# Designing a minibinder for mitochondrial ATP synthase subunit delta

Our target is mitochondrial ATP synthase subunit delta from an unclassified Pseudogymnoascus.

Target sequence: MNSFRLARAALRVRAPAMKAPVQRRGYAEAVSDKIKLSLNLPHQKVYTSHDVVQVNIAAESGEMGLLAHHVPSIEQLKPGLIEVIEESAGSKQFFLSGGFAVMNPNSVLSINAVEGYPLEDFSVEAVRSQLAESQKVASGNGSAHEIAEANIEIEVLESLQAALK

Starting binder: QSREEQIAEKYLAFGRALGEKVAKKPGLELKIKEAREAYLERMRARVRTLVKEAGLDAAERVDRWFDALLEIVRRQ

Backbone model:
């Protein structure tokens, strides 16, 4: 059994390039405190496997912050704010009308939205005006269908207004 | 209306008409108008793949959500 090749492969250093040399375990451990985020909107891939620190979402199950190493999960998004926090660039905010957030193994987060836009694309004054219009319709004498639609609009607009602060 | 349809209506209410009314600039409208149904089918496929890769038992729930959404889109 003894292979007299004992040293042939291991020591040589002939493979000097070895680096056998100084080995720092820190280099070999790619434990990331970052999420790999992909954010897809109908007209744009806003992020593709992009390192971020945290993503805050408005899910049907409740508002939550997602961090690296979150267990695999799926959350159904409701109309609301998401906030993407980057280490150097600060945060960016988007209003999504709905979709899914799926956390996969290895801190991969994928958000796919039905519609979405940067929060700064919206006018707080226009939101207030439209909310007032929808409230009038909801409390008016329209058909049950019109009233139901107005109540849905009110819910979405209130979420957008809250996001705009 | 079913619960899934009510939820889908919330997701679509922000769509082109409402978004344009509250935008700072004209042209915020939904930019996938001619392919909305096709986009939603691709999104369904992507989400189903993600769910499977995550080991989650959620494919039927995902399908119910997209079925409800597509039904409403097709009425428009």

Every structure and binding outcome we discuss is a computer prediction rather than a measurement.

## Y39F

Honestly, the Y39F mutant looks like a step backward in predicted binding. In the binder's third helix, Y39 rests against target P42 and hydrogen-bonds to the backbone of target A113. Phenylalanine keeps the P42 contact, but it has no hydroxyl, and the missing bond probably explains the loss. We keep the parent, our best design so far.

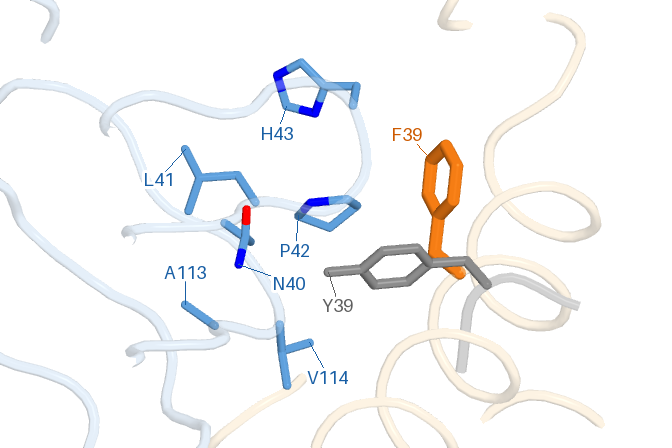
Y39F near target P42 and A113, with the old side chain in gray, the new one in orange and target residues in blue. The close-ups each come from a single predicted structure, whose polar contacts are dashed; a bond that most other predictions lack is treated as absent in the text.

## E9Q

Under E9Q, predicted affinity for the target holds about steady. This first-helix position only grazes target I152 with either side chain, so its charge seems to matter little. The parent stays.

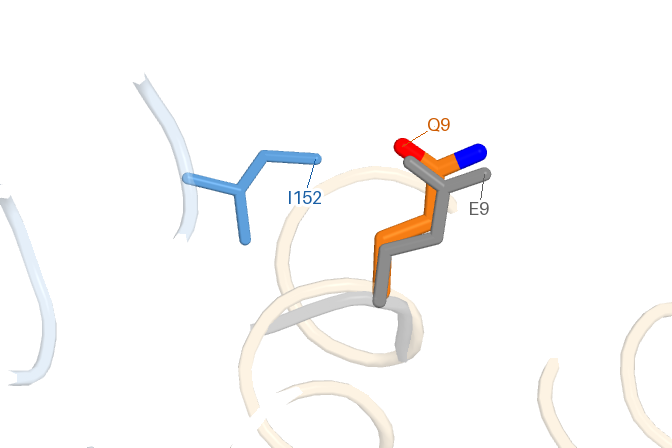
E9Q beside target I152.

## L50F

Here we examine L50F, and predicted binding is diminished by it. L50, in the third helix, lies against target V102 and S110, and its backbone hydrogen-bonds to target N104. Phenylalanine keeps the packing but loses the bond, perhaps because the bulky ring displaces the helix. We keep leucine.

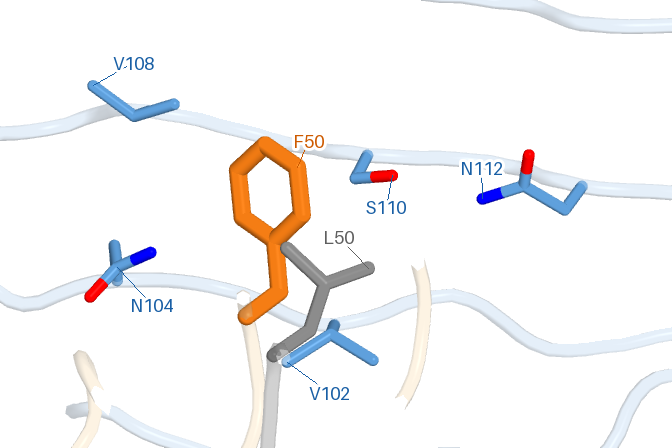
L50F among target V102, N104 and S110.

## A13E

Should A13E be adopted, we expect the target to be held more weakly. A13, in the first helix, brushes target I152, while glutamate finds no stable partner. Binder Y11 also loses its hydrogen bond to target Q76, suggesting that the longer, charged side chain unsettles this helix. Alanine stays.

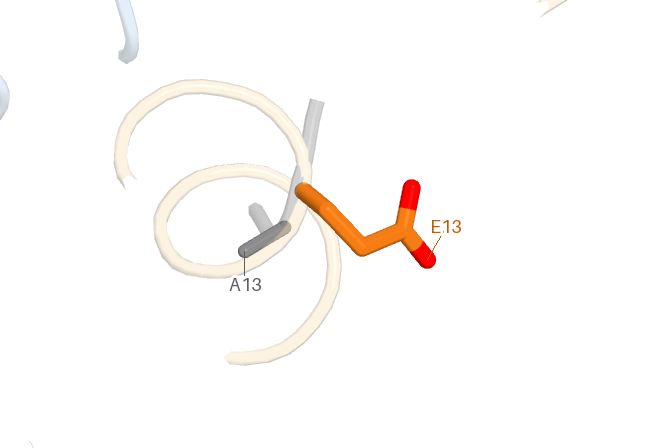
A13E, with the old binder laid onto the new pose and no target residue close enough to draw.

## F14P/G15A

If F14P/G15A is made, the binder is predicted to bind far worse. F14, in the first helix, nestles among target F95, S97, F122, V156 and L160, a largely hydrophobic pocket. Proline gives all that up and touches target E149 instead. Position 15 trades a light touch on target E115 for contact with P79.

Losing the ring and introducing a helix breaker are plausible causes, though we cannot separate the two substitutions. Neither is kept.

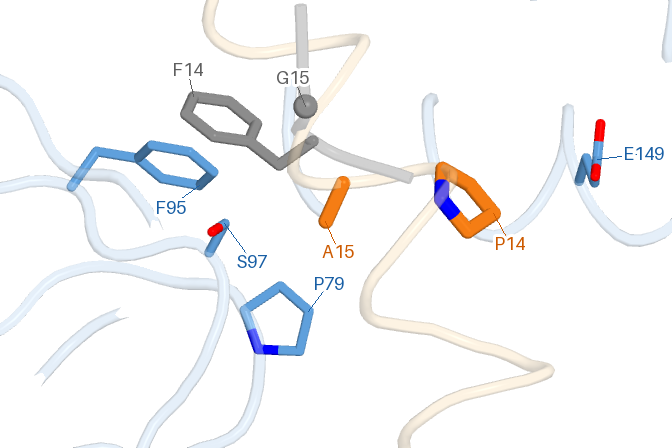
F14P/G15A near target P79, F95, S97 and E149, with the old binder laid onto the new pose.

## L50T

Honestly, the L50T mutant looks like an improvement in predicted binding. Threonine preserves leucine's contacts with target V102 and S110 and the backbone bond to N104. Nearby, binder R46 now reaches target N40, and binder V47 reaches target N112. A smaller side chain may let the helix settle against these target strands. This mutant becomes the parent.

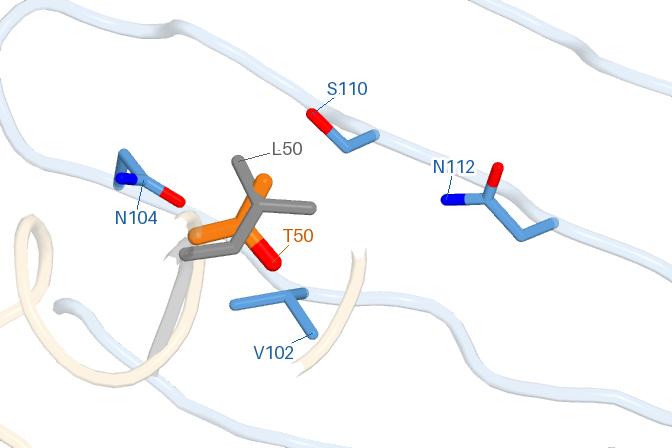
L50T near target V102, N104, S110 and N112.

## Y39F with T50

Under Y39F, made this time in the T50 parent, predicted affinity goes down. Phenylalanine still meets target P42, but loses tyrosine's contact with L41 and its hydrogen bond to A113. The salt bridge from binder R36 to target E115 goes too. Both backgrounds point to the hydroxyl, and we keep tyrosine.

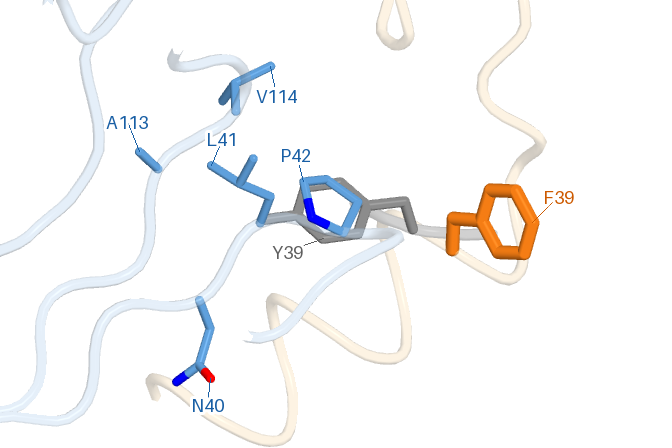
Y39F near target L41, P42 and A113.

## E29P

Here we turn to E29P, and predicted binding is essentially unaffected. E29, near the start of the third helix, only skims target Y117. Proline, often tolerated in a helix's first turn, meets target H43, while binder R36 loses its salt bridge to target E115. These changes may offset each other. The parent stays.

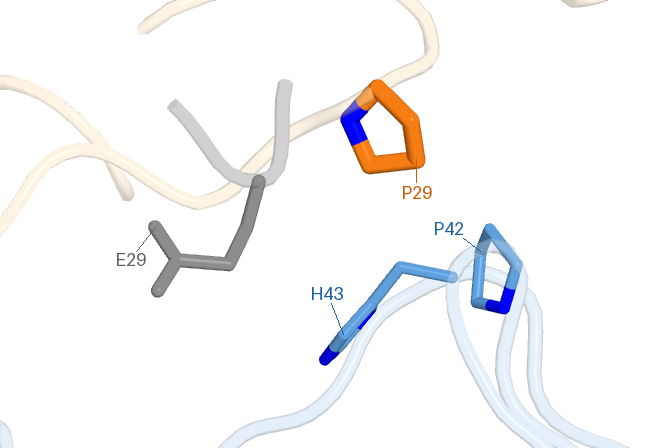
E29P beside target P42 and H43, with the old binder laid onto the new pose.

## Y39V

Should Y39V be adopted, the modelled hold on the target will be weaker. Like phenylalanine, valine keeps target P42 but loses L41 and the bond to A113. So hydrophobic contact alone seems insufficient, and tyrosine stays, with its long reach and polar tip.

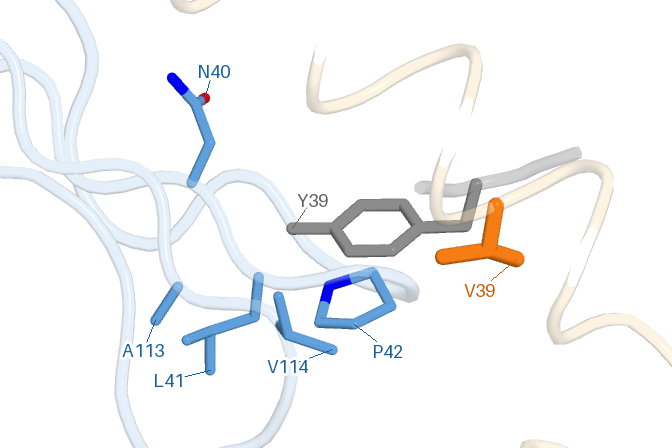
Y39V near target L41, P42 and A113.

## L30F/A54L

If L30F/A54L is made, we expect the binder to bind far worse. These positions lie at opposite ends of the third helix. L30 has no lasting target contact, whereas phenylalanine reaches target Y117 and F122. At 54, leucine exchanges alanine's contact with target N104 for P72 and P105.

Between them, binder M43, R46 and V47 lose their contacts with target V114, N40 and N112, respectively. Added bulk at either end may lever the helix out of place. We keep neither substitution.

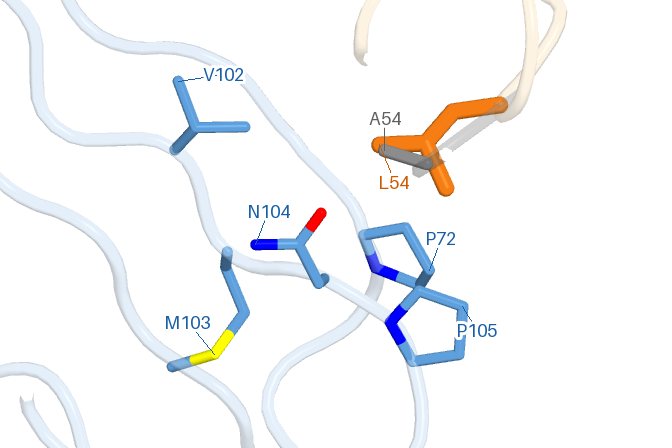
A54L, from the L30F/A54L mutant, near target P72, N104 and P105.

## A23L

Honestly, the A23L mutant looks like a step forward in predicted affinity. A23 sits in the loop after the second helix, just within reach of target D121 and F122. Leucine settles against both and adds target Y117, plausibly filling space beside the two aromatic rings. The backbone of binder F14 also gains a hydrogen bond to target E115. This is our new parent.

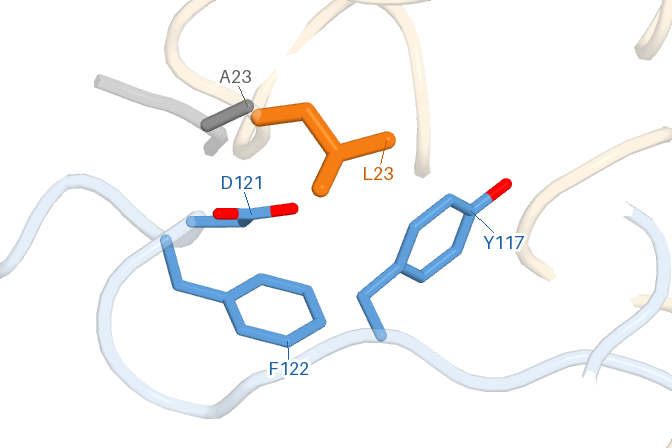
A23L against target Y117, D121 and F122.

## K10L/L12N

Under K10L/L12N, computed affinity drops. Both positions are in the first helix. K10 lies along target P79 and I152 and forms a salt bridge with E155; leucine keeps the nonpolar contacts but cannot pair with the acid. Asparagine at 12 gives up leucine's hydrophobic contact with target V114. Either loss could matter, and the parent stays.

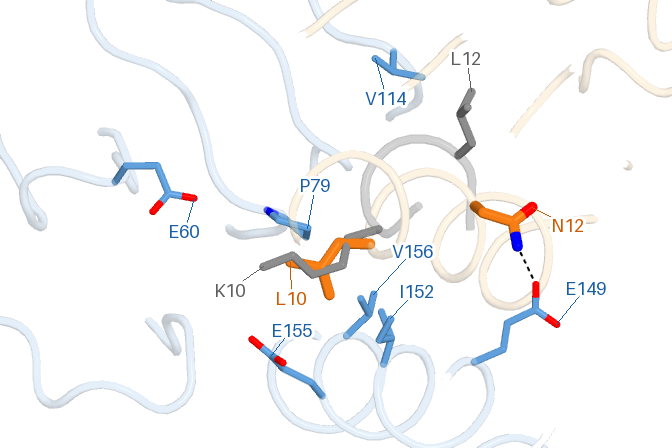
K10L/L12N near target P79, V114, I152 and E155.

## F14G/M43Q

Here we examine F14G/M43Q, and predicted binding is greatly diminished. Glycine leaves the pocket around target F95, F122 and L160 without its ring. In the third helix, M43 lies across target N112, A113 and V114; glutamine keeps N112 and hydrogen-bonds to the A113 backbone, but loses V114.

Both mutants lacking F14 fare very poorly, which implicates the ring, although each carries a second substitution. We keep the parent.

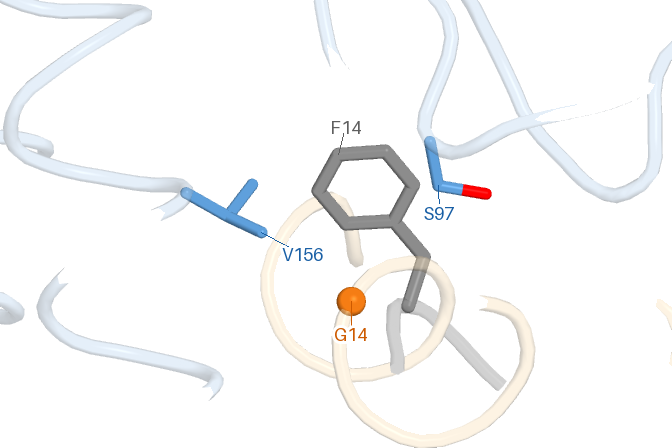
F14G, from the F14G/M43Q mutant, near target S97 and V156, with the old binder laid onto the new pose.

## A13R

Should A13R be adopted, we expect a looser hold on the target. In this parent, A13 lightly touches target E115 and V156. Arginine reaches target I152 and forms a salt bridge with E149, but binder Y11 and L12 lose target V114, and binder F14 loses its backbone bond to target E115.

With both charges disfavored here, the likelier problem is size. Alanine stays.

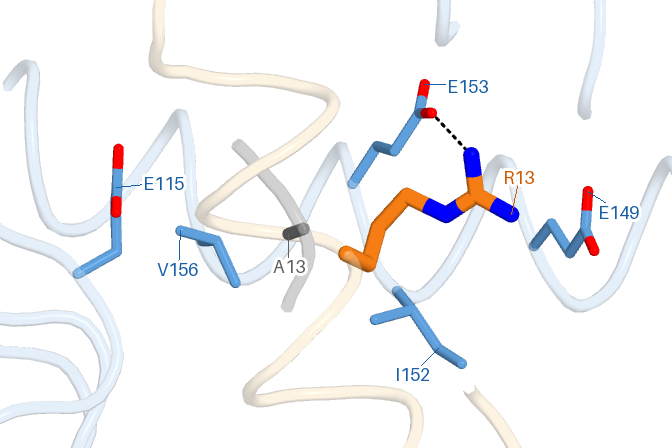
A13R near target E115, E149, I152 and V156.

## A13N/A54Q

If A13N/A54Q is made, the binder is predicted to bind much worse. Asparagine at 13 trades alanine's light contacts for target E149. Glutamine at 54 only grazes target N104 and P105, where alanine sits snugly against N104, and binder T50 loses its backbone bond to that residue. Both sites may prefer small side chains, though we cannot apportion the loss. The parent stays.

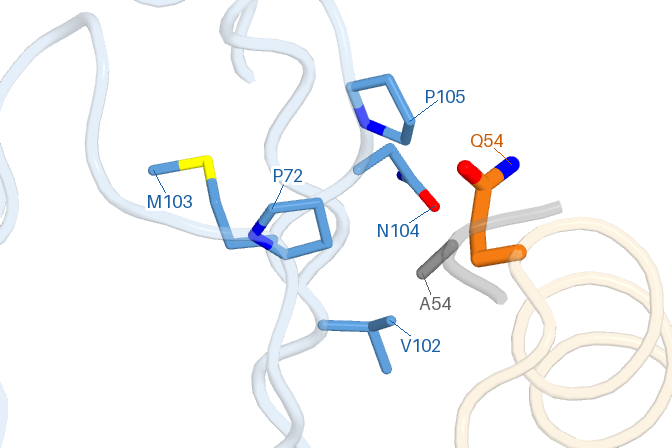
A54Q, from the A13N/A54Q mutant, near target N104 and P105.

## L23I/T50L

Honestly, the L23I/T50L mutant looks like a gain in predicted binding. Isoleucine keeps target Y117 and F122 while releasing D121, which now forms a salt bridge with binder K25. Leucine at 50 retains target V102 and the bond to N104, and adds S110, which threonine does not contact in this parent.

Remember that threonine comes out ahead when changed alone. Isoleucine may drive this gain, or the preference at 50 may depend on the background. We carry both forward.

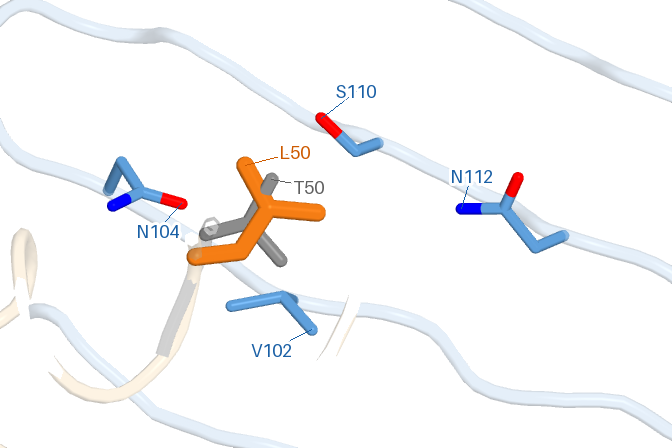
T50L, from the L23I/T50L mutant, near target V102, N104 and S110.

## I32Y/M43D

Under I32Y/M43D, predicted affinity goes down. In the third helix, I32 fits against target P42, H43 and Y117, while tyrosine finds no steady contact. M43 here covers target F100, N112 and V114, while aspartate merely brushes A113. A short, charged side chain probably suits this mostly nonpolar surface poorly, but either substitution could be responsible. Neither is kept.

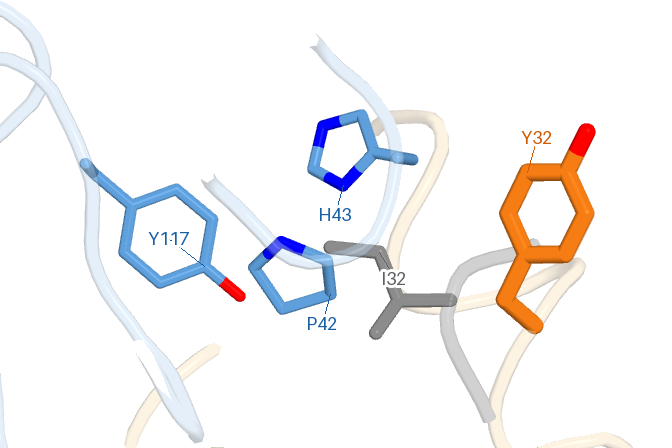
I32Y, from the I32Y/M43D mutant, near target P42, H43 and Y117.

## What this target wants

Our best design is the L23I/T50L mutant: QSREEQIAEKYLAFGRALGEKVIKKPGLELKIKEAREAYLERMRARVRTLVKEAGLDAAERVDRWFDALLEIVRRQ

Its modelled interface is confident, and its predicted binding is far better than the starting binder's. Because position 50 has returned to leucine, the only net substitution is A23I.

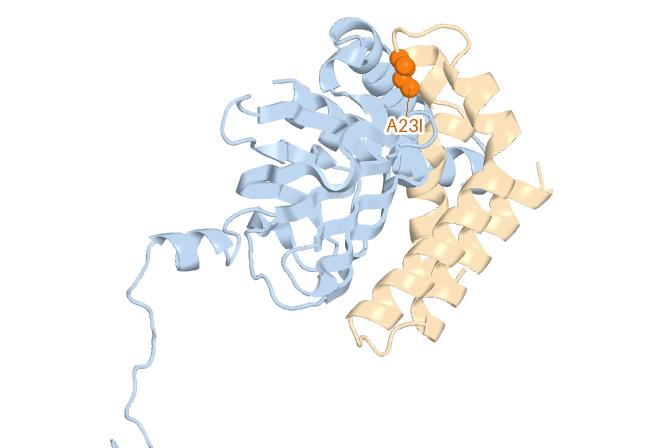
The final complex, with the target in pale blue, the binder in pale orange and the side chain that differs from the start as orange spheres.

The predictions favor a branched hydrophobic side chain at binder position 23, against target Y117 and F122, and tyrosine at 39, bonding to the backbone of target A113. Position 50 accommodates leucine or threonine beside target V102. Binder Y11 and W65 also contact target F100, though neither is varied here.

With less certainty, since the evidence comes from double mutants, the predictions favor an aromatic ring at 14 in the pocket by target F95 and F122, and lysine at 10 opposite target E155. The same goes for nonpolar side chains at 12 and 43 over target V114, and at 32 against target P42.

They disfavor losing the hydroxyl at 39, placing phenylalanine at 50, and enlarging A13 or, more tentatively, A54. Above all, they favor filling space beside the target's aromatic rings while preserving the binder's existing hydrogen bonds.